Designing a minibinder for a bacterial RelE/ParE family toxin

The target is a bacterial type II toxin-antitoxin system RelE/ParE family toxin: MKLTRPVSWIKAARKDFETFPLDVQSDILSALTMVADGVTPGVAKPLKGLDGGVFELALRHRGDAFRAVYALKIDSDIWVLHAFQKKSKHGIKTPLSEINLIRERLRRLQEALR

The starting binder has this sequence: EEEDLIRNGDPGGFSNYRTYFLEGLARYFRNFARRERLKKRLEKKDDKRVRKKYKDTKRKVKFLAQIIKFFAALL

A model of the two together, with the target as the first chain:
């Protein structure tokens, strides 16, 4: 029997996620269920510029790019830190403003969980 | 604070493996058909926009296949 980790959310990330198209929401939930079961989804990549254990799911829907960011190494849970639609102009890279928001949320989350 | 966090609070999403499987399967077949239609369009005329849609759809089919395989093993 495989060990399954609970998936938990920063409330603001959940609210943003709920604005995504339903197909994108389904993709993200399916991917997070795989992550919780120890399986790395094909749409997941490590997020550069942050300490290890932070990953980004990259989903496309009708030409639009959506991202969900989660952390594996905070506690026993998988934590979803951020969800956003990426503007087409910036290519593949996550904008610095999103990285800074994720870093801040990660720091505050770790502080809150001590 | 506590209002800023939702601990393990998505019971409809994570406890319903059958729903994920069935939704994944339906979307897999829909995107598979779309991929084949785009492939046929490219065989008749190479178009940059159609090629981009084809590549995006191929990636979607691959991910949906992974989803189906993962959840089928749990049922």

Every structure and effect described here is computed, and none comes from measurement.

Q: Is predicted binding better after F71L, or not?

A: Not. It's worse, so the starting design remains the parent. In the binder's second helix, F71 rests against target S30 and T33, while leucine only grazes T33. The smaller side chain probably covers this patch less well.

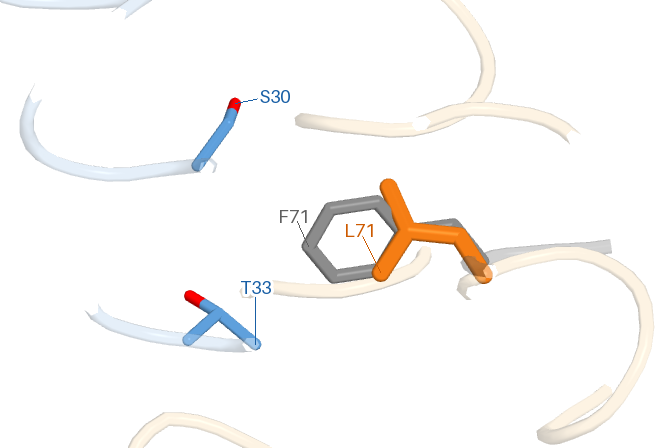
F71L near target S30 and T33, with the old side chain gray, the new one orange and target residues blue. Each close-up shows one of several predicted models, with close polar atoms joined by dashes; the text follows the consensus of the predictions, so the two can differ.

Q: Is mutant I6T/F14W/D56W predicted to bind better or worse than the parent?

A: Far worse. The parent's loop residue I6 pairs its backbone with target W9 and lies against K11 and R14. Binder F14 touches target L29, and D56 skims R60. The mutant cannot be placed reliably, so the cause is unclear.

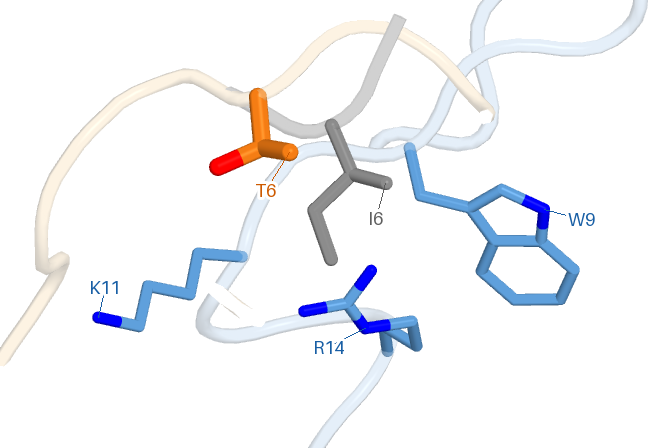
I6T with target W9, K11 and R14.

Q: Is Y20L a stronger binder than the parent in the model?

A: Yes, stronger, and it becomes the parent. Tyrosine and leucine at this first-helix position both contact target L29. A compact aliphatic side chain may fit more comfortably, but the contacts don't explain the gain.

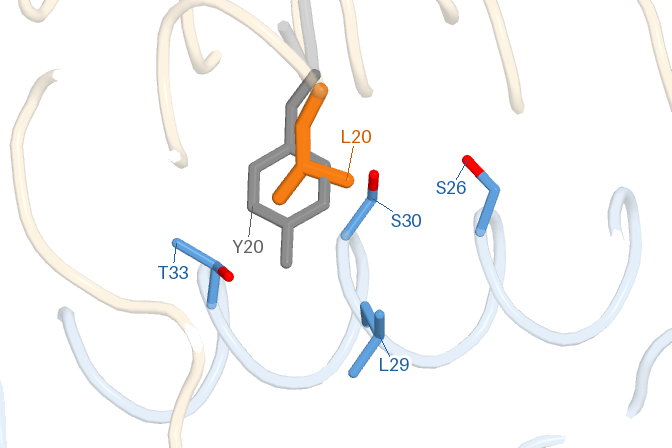
Y20L with target S26, L29, S30 and T33.

Q: Is R27S/Q66E/F70H a neutral change for predicted binding?

A: No, it's beneficial, and all three swaps carry forward. Binder H70 keeps the phenylalanine's packing against target M34, D37 and V39, leaves T33, and hydrogen-bonds to D37, as binder Y17 now does too. Binder E66 preserves the glutamine's contacts, while S27 gives up salt bridges to target D23 and D27. A ring that can hydrogen-bond may suit this partly acidic patch, though no swap is tested alone.

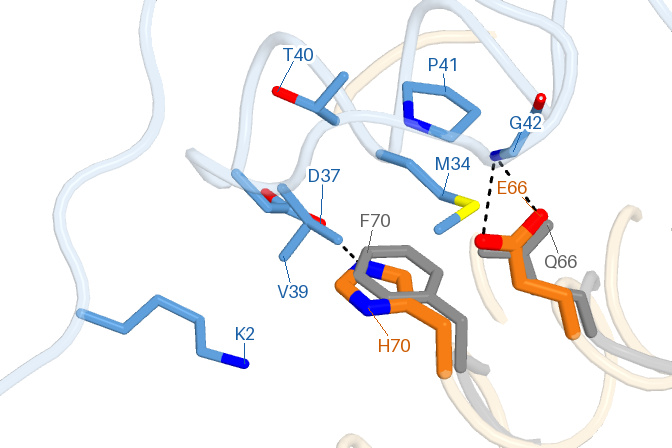
Q66E and F70H with target M34, D37, V39, P41 and G42.

Q: Does K52E/I67H/F71D/L74N improve computed binding, or not?

A: Not. It's much worse, with no dependable bound structure. The parent's I67, F71 and L74 cover target S30, T33, M34 and K2. Making that helix face polar plausibly costs more than any relief from removing binder K52's positive charge near target R60.

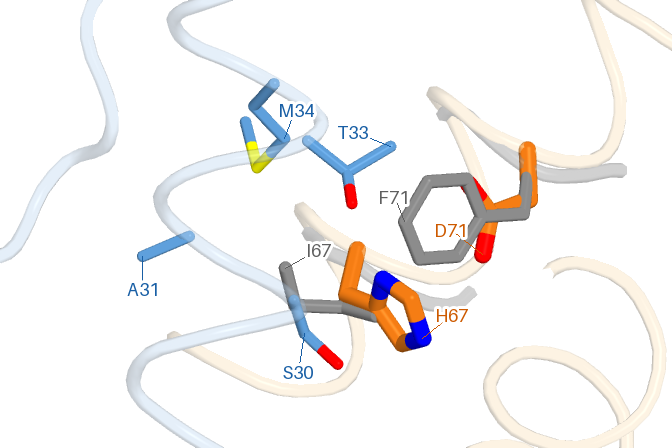
I67H and F71D with target S30, T33 and M34.

Q: Should we expect L5F/I6E/D10E/F63Y to bind better or worse than the parent?

A: Worse; predicted binding drops sharply, and the binder's position becomes uncertain. The swaps alter L5 against target I10, W79 and L109, I6 beside the target strand, D10's salt bridge to target R14, and F63 against target D27, A31, V43 and L59. No single culprit can be identified.

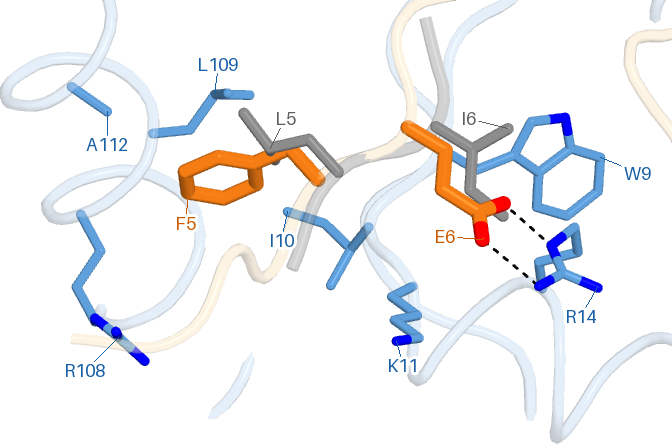
L5F and I6E with target W9, I10, K11, R14 and L109.

Q: Is R7L/F63N/H70F/L74K modelled as a stronger binder than the parent?

A: No, far weaker. The binder's loop slips: L7 takes over I6's backbone pairing with target W9, R7's salt bridges to target D75 and D77 vanish, and binder L5 leaves target W79 and L109. Of the phenylalanine's partners, binder N63 keeps only target V43. Binder F70 cannot hydrogen-bond to target D37, though K74 forms a salt bridge there.

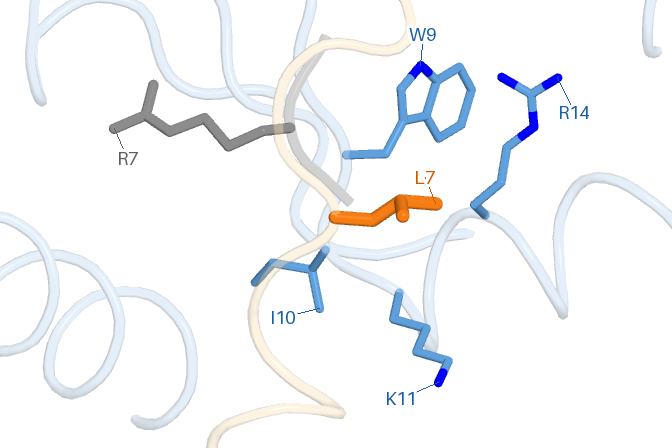
R7L with target W9, K11 and R14, the old binder overlaid on the new pose.

Q: Is R7L alone neutral as far as predicted binding goes?

A: No, it's detrimental. Binder R7 pairs with target D75 and D77 and leans on W79, whereas leucine just brushes S8. Neighbouring loop contacts with target S8, I10 and R14 also go, suggesting that the arginine steadies the loop.

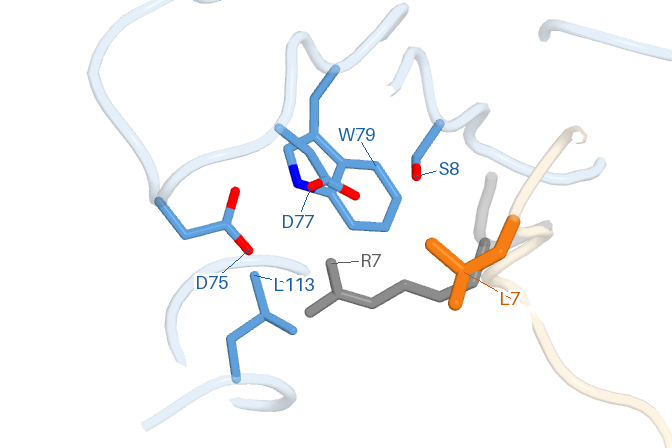
R7L with target S8, D75, D77 and W79.

Q: Is modelled binding better after F63M, or not?

A: Not. It's worse. Methionine still reaches target D27, V43 and L59 but misses A31, and binder I67 loses target M34. A broad, rigid ring probably fills this largely hydrophobic site better than a flexible chain.

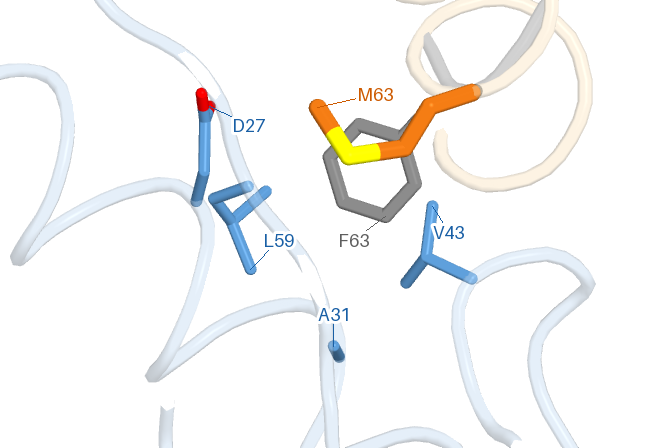
F63M with target D27, A31, V43 and L59.

Q: Does F14L/K52R/L64I bind better or worse than the parent in the prediction?

A: Worse; binding drops. Binder F14 has no lasting target contact in this parent, K52 lies near target R60, and L64 grazes target D27. None of the replacements engages the target, and binder I67 loses target M34. These small differences explain little.

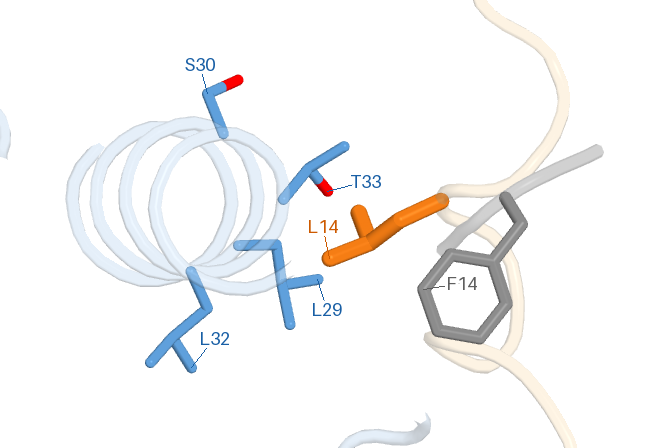
F14L with target L29, L32 and T33, the old binder overlaid on the new pose.

Q: Is L5F/L20V/E23M expected to bind more strongly than the parent?

A: No, more weakly. Binder F5 keeps the leucine's partners and adds target A112. However, V20 loses the leucine's packing, on target T33 in this parent, and M23 loses the hydrogen bond to target S26. Loosening the first helix may outweigh the extra loop contact.

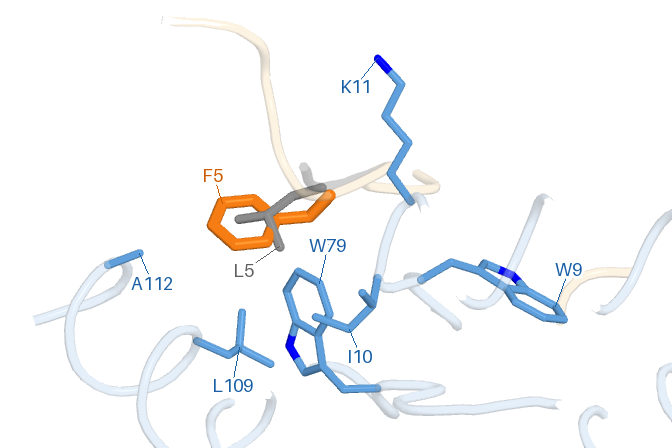
L5F with target I10, W79, L109 and A112.

Q: Does N8Y/R59H/F71Y leave predicted binding unchanged?

A: No, it's detrimental, and the binder shifts. Its Y8 keeps the asparagine's contacts with target P6 and S8, and position 59 moves from near target R60 to S30, T33 and M34. Meanwhile binder Y71 disengages and Y17 loses target T33 and D37, so the new arrangement seems a poor trade.

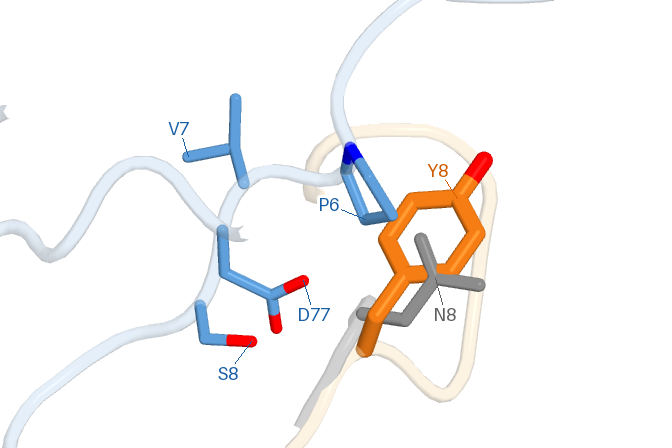
N8Y with target P6, V7 and S8.

Q: Is computed binding better after I6Y/G12R/L20Y/I67H, or not?

A: Not. It's far worse. Binder Y6 keeps its backbone pairing but leaves target K11, R12 finds no partner, and Y20 only skims target L29 and T33. Binder H67 trades packing against target S30 and M34 for a hydrogen bond to S30. Lost packing is a likely cause, and L20Y undoes an earlier gain.

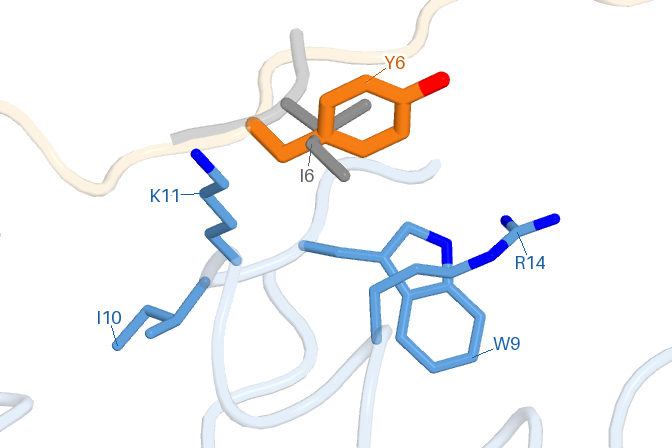
I6Y with target W9, K11 and R14.

Q: Is E3I/G24E/K52A predicted to bind better or worse than the parent?

A: Better; binding improves, and this mutant becomes the parent. Where binder E3 grazed target K11, isoleucine nestles against I10, R105 and R108. Binder E24 adds a hydrogen bond to target S30, despite lying near acidic D27. K52A removes a positive charge near target R60, which binder D56 now pairs with. Each swap could contribute.

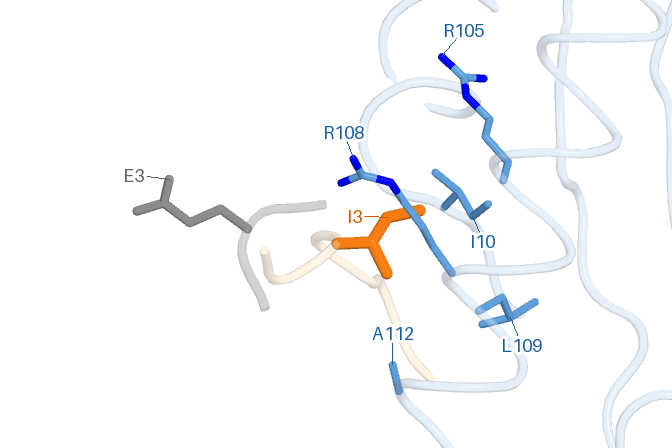
E3I with target I10, R105 and R108, the old binder overlaid on the new pose.

Q: Is V50L/R59E/F71L/L74K a stronger binder than the parent in the model?

A: Yes, stronger, and all four swaps are kept. Binder K74 exchanges packing on target K2 for a salt bridge to D37. R59E removes another positive charge near target R60, and position 50 stays off the interface. Binder L71 touches target T33 but not S30. Since F71L alone hurt earlier, the charge changes may be compensating for it.

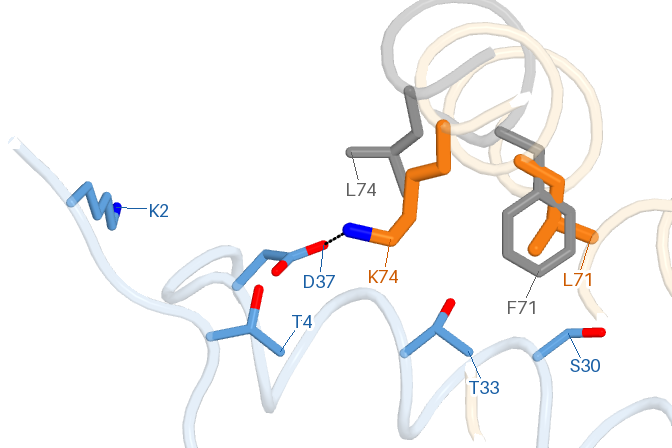
F71L and L74K with target K2, S30, T33 and D37.

Q: Is F14Y/E24R/F63Y/E66R a neutral change for predicted binding?

A: No, it's strongly detrimental, although binder R24 forms salt bridges with target D23 and D27, and Y63 hydrogen-bonds to D27's backbone. Binder Y14 trades target V7, L32 and T33 for L29, while R66 loses the glutamate's contacts with target M34, P41 and G42. The new polar bonds apparently cannot replace that fit.

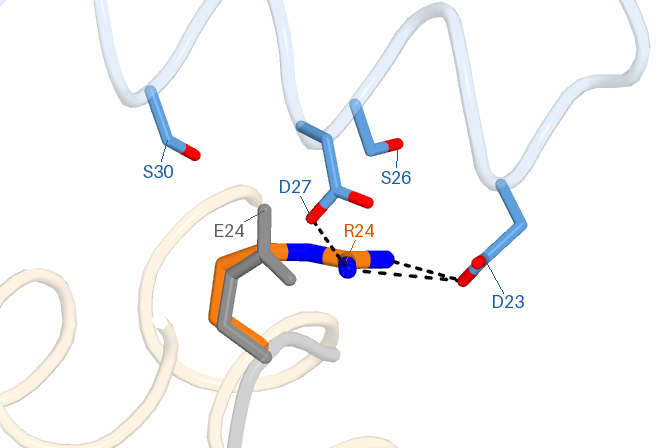
E24R with target D23, S26, D27 and S30.

Q: Is modelled binding better after D10M/F14Y/E24A/K74H, or not?

A: Not better; it's about the same, and the parent stays. Binder M10 gives up a salt bridge to target R14 but settles against V7, L29 and L32, partly where F14 was, while Y14 moves to target T4. Binder A24 loses its contacts, and H74 only grazes target D37. New hydrophobic packing may offset the polar losses.

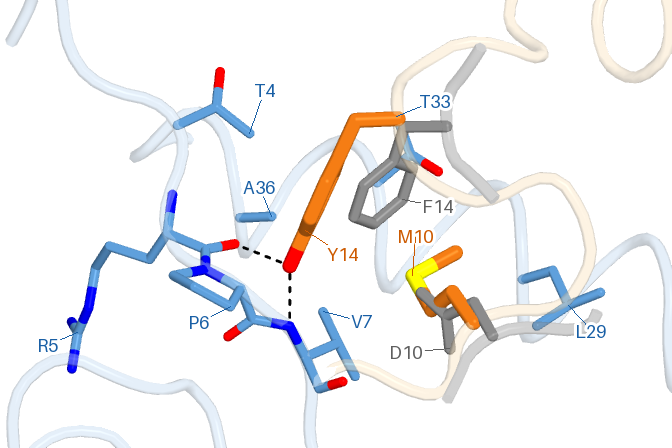
D10M and F14Y with target T4, V7, L29 and T33.

Q: Should we expect I67F to bind better or worse than the parent?

A: Worse; predicted binding drops. The ring adds target T33 to the isoleucine's S30 and M34, but binder Y17 loses T33 and L20 loses target S26 and L29. Extra bulk on the second helix probably pushes the first away.

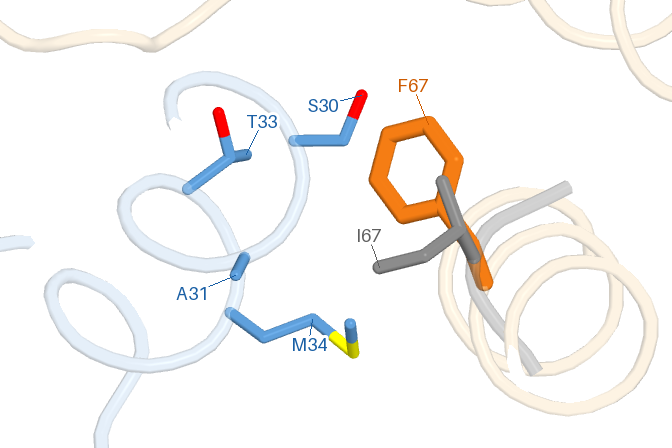
I67F with target S30, T33 and M34.

Q: Is R7K/E24T/K60N computed to be a stronger binder than the parent?

A: No, weaker. Binder K7 keeps target D77 and W79 but misses D75, and T24 keeps only a hydrogen bond to target S30. Binder N60 trades a salt bridge with target D27 for contacts with L59 and R60. The lost charge pairs may be responsible.

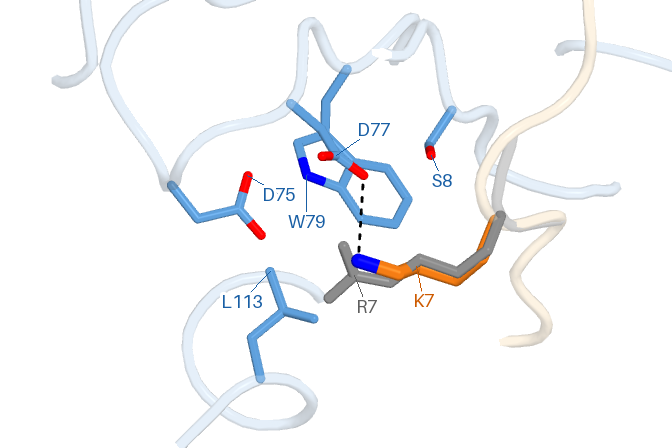
R7K with target D75, D77 and W79.

The best design overall is the V50L/R59E/F71L/L74K mutant, which also inherits Y20L, R27S/Q66E/F70H and E3I/G24E/K52A. It has a confidently modelled interface and is predicted to bind far better than the start: EEIDLIRNGDPGGFSNYRTLFLEELASYFRNFARRERLKKRLEKKDDKRLRAKYKDTKEKVKFLAEIIKHLAAKL

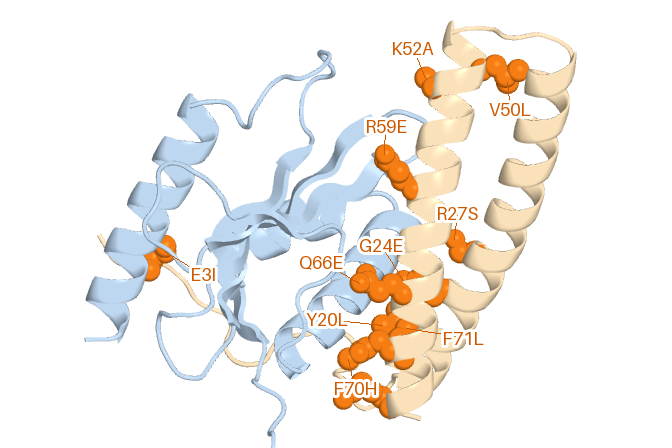
The final complex, with the target pale blue, the binder pale orange and side chains changed from the start as orange spheres.

The predictions favor a binder whose loop pairs with the target's backbone at W9 and K11. Hydrophobic side chains at binder positions 3, 5 and 6 cover target I10, W79, L109 and nearby basic residues, while arginine at 7 reaches both target D75 and D77.

Along the target helix from S26 to M34, they favor a close fit: leucine at binder position 20, phenylalanine at 63 and isoleucine at 67, each supported by a single swap. The preferred polar groups rest on combined swaps and are less certain. These are histidine at 70 and lysine at 74 for target D37, lysine at 60 for target D27, and no positive charge at 52 or 59 near target R60.

The predictions argue against removing the charge at 7, shrinking 63, enlarging 67 or making the second helix's packing face broadly polar. An added contact can cost more than it brings when it displaces its neighbours.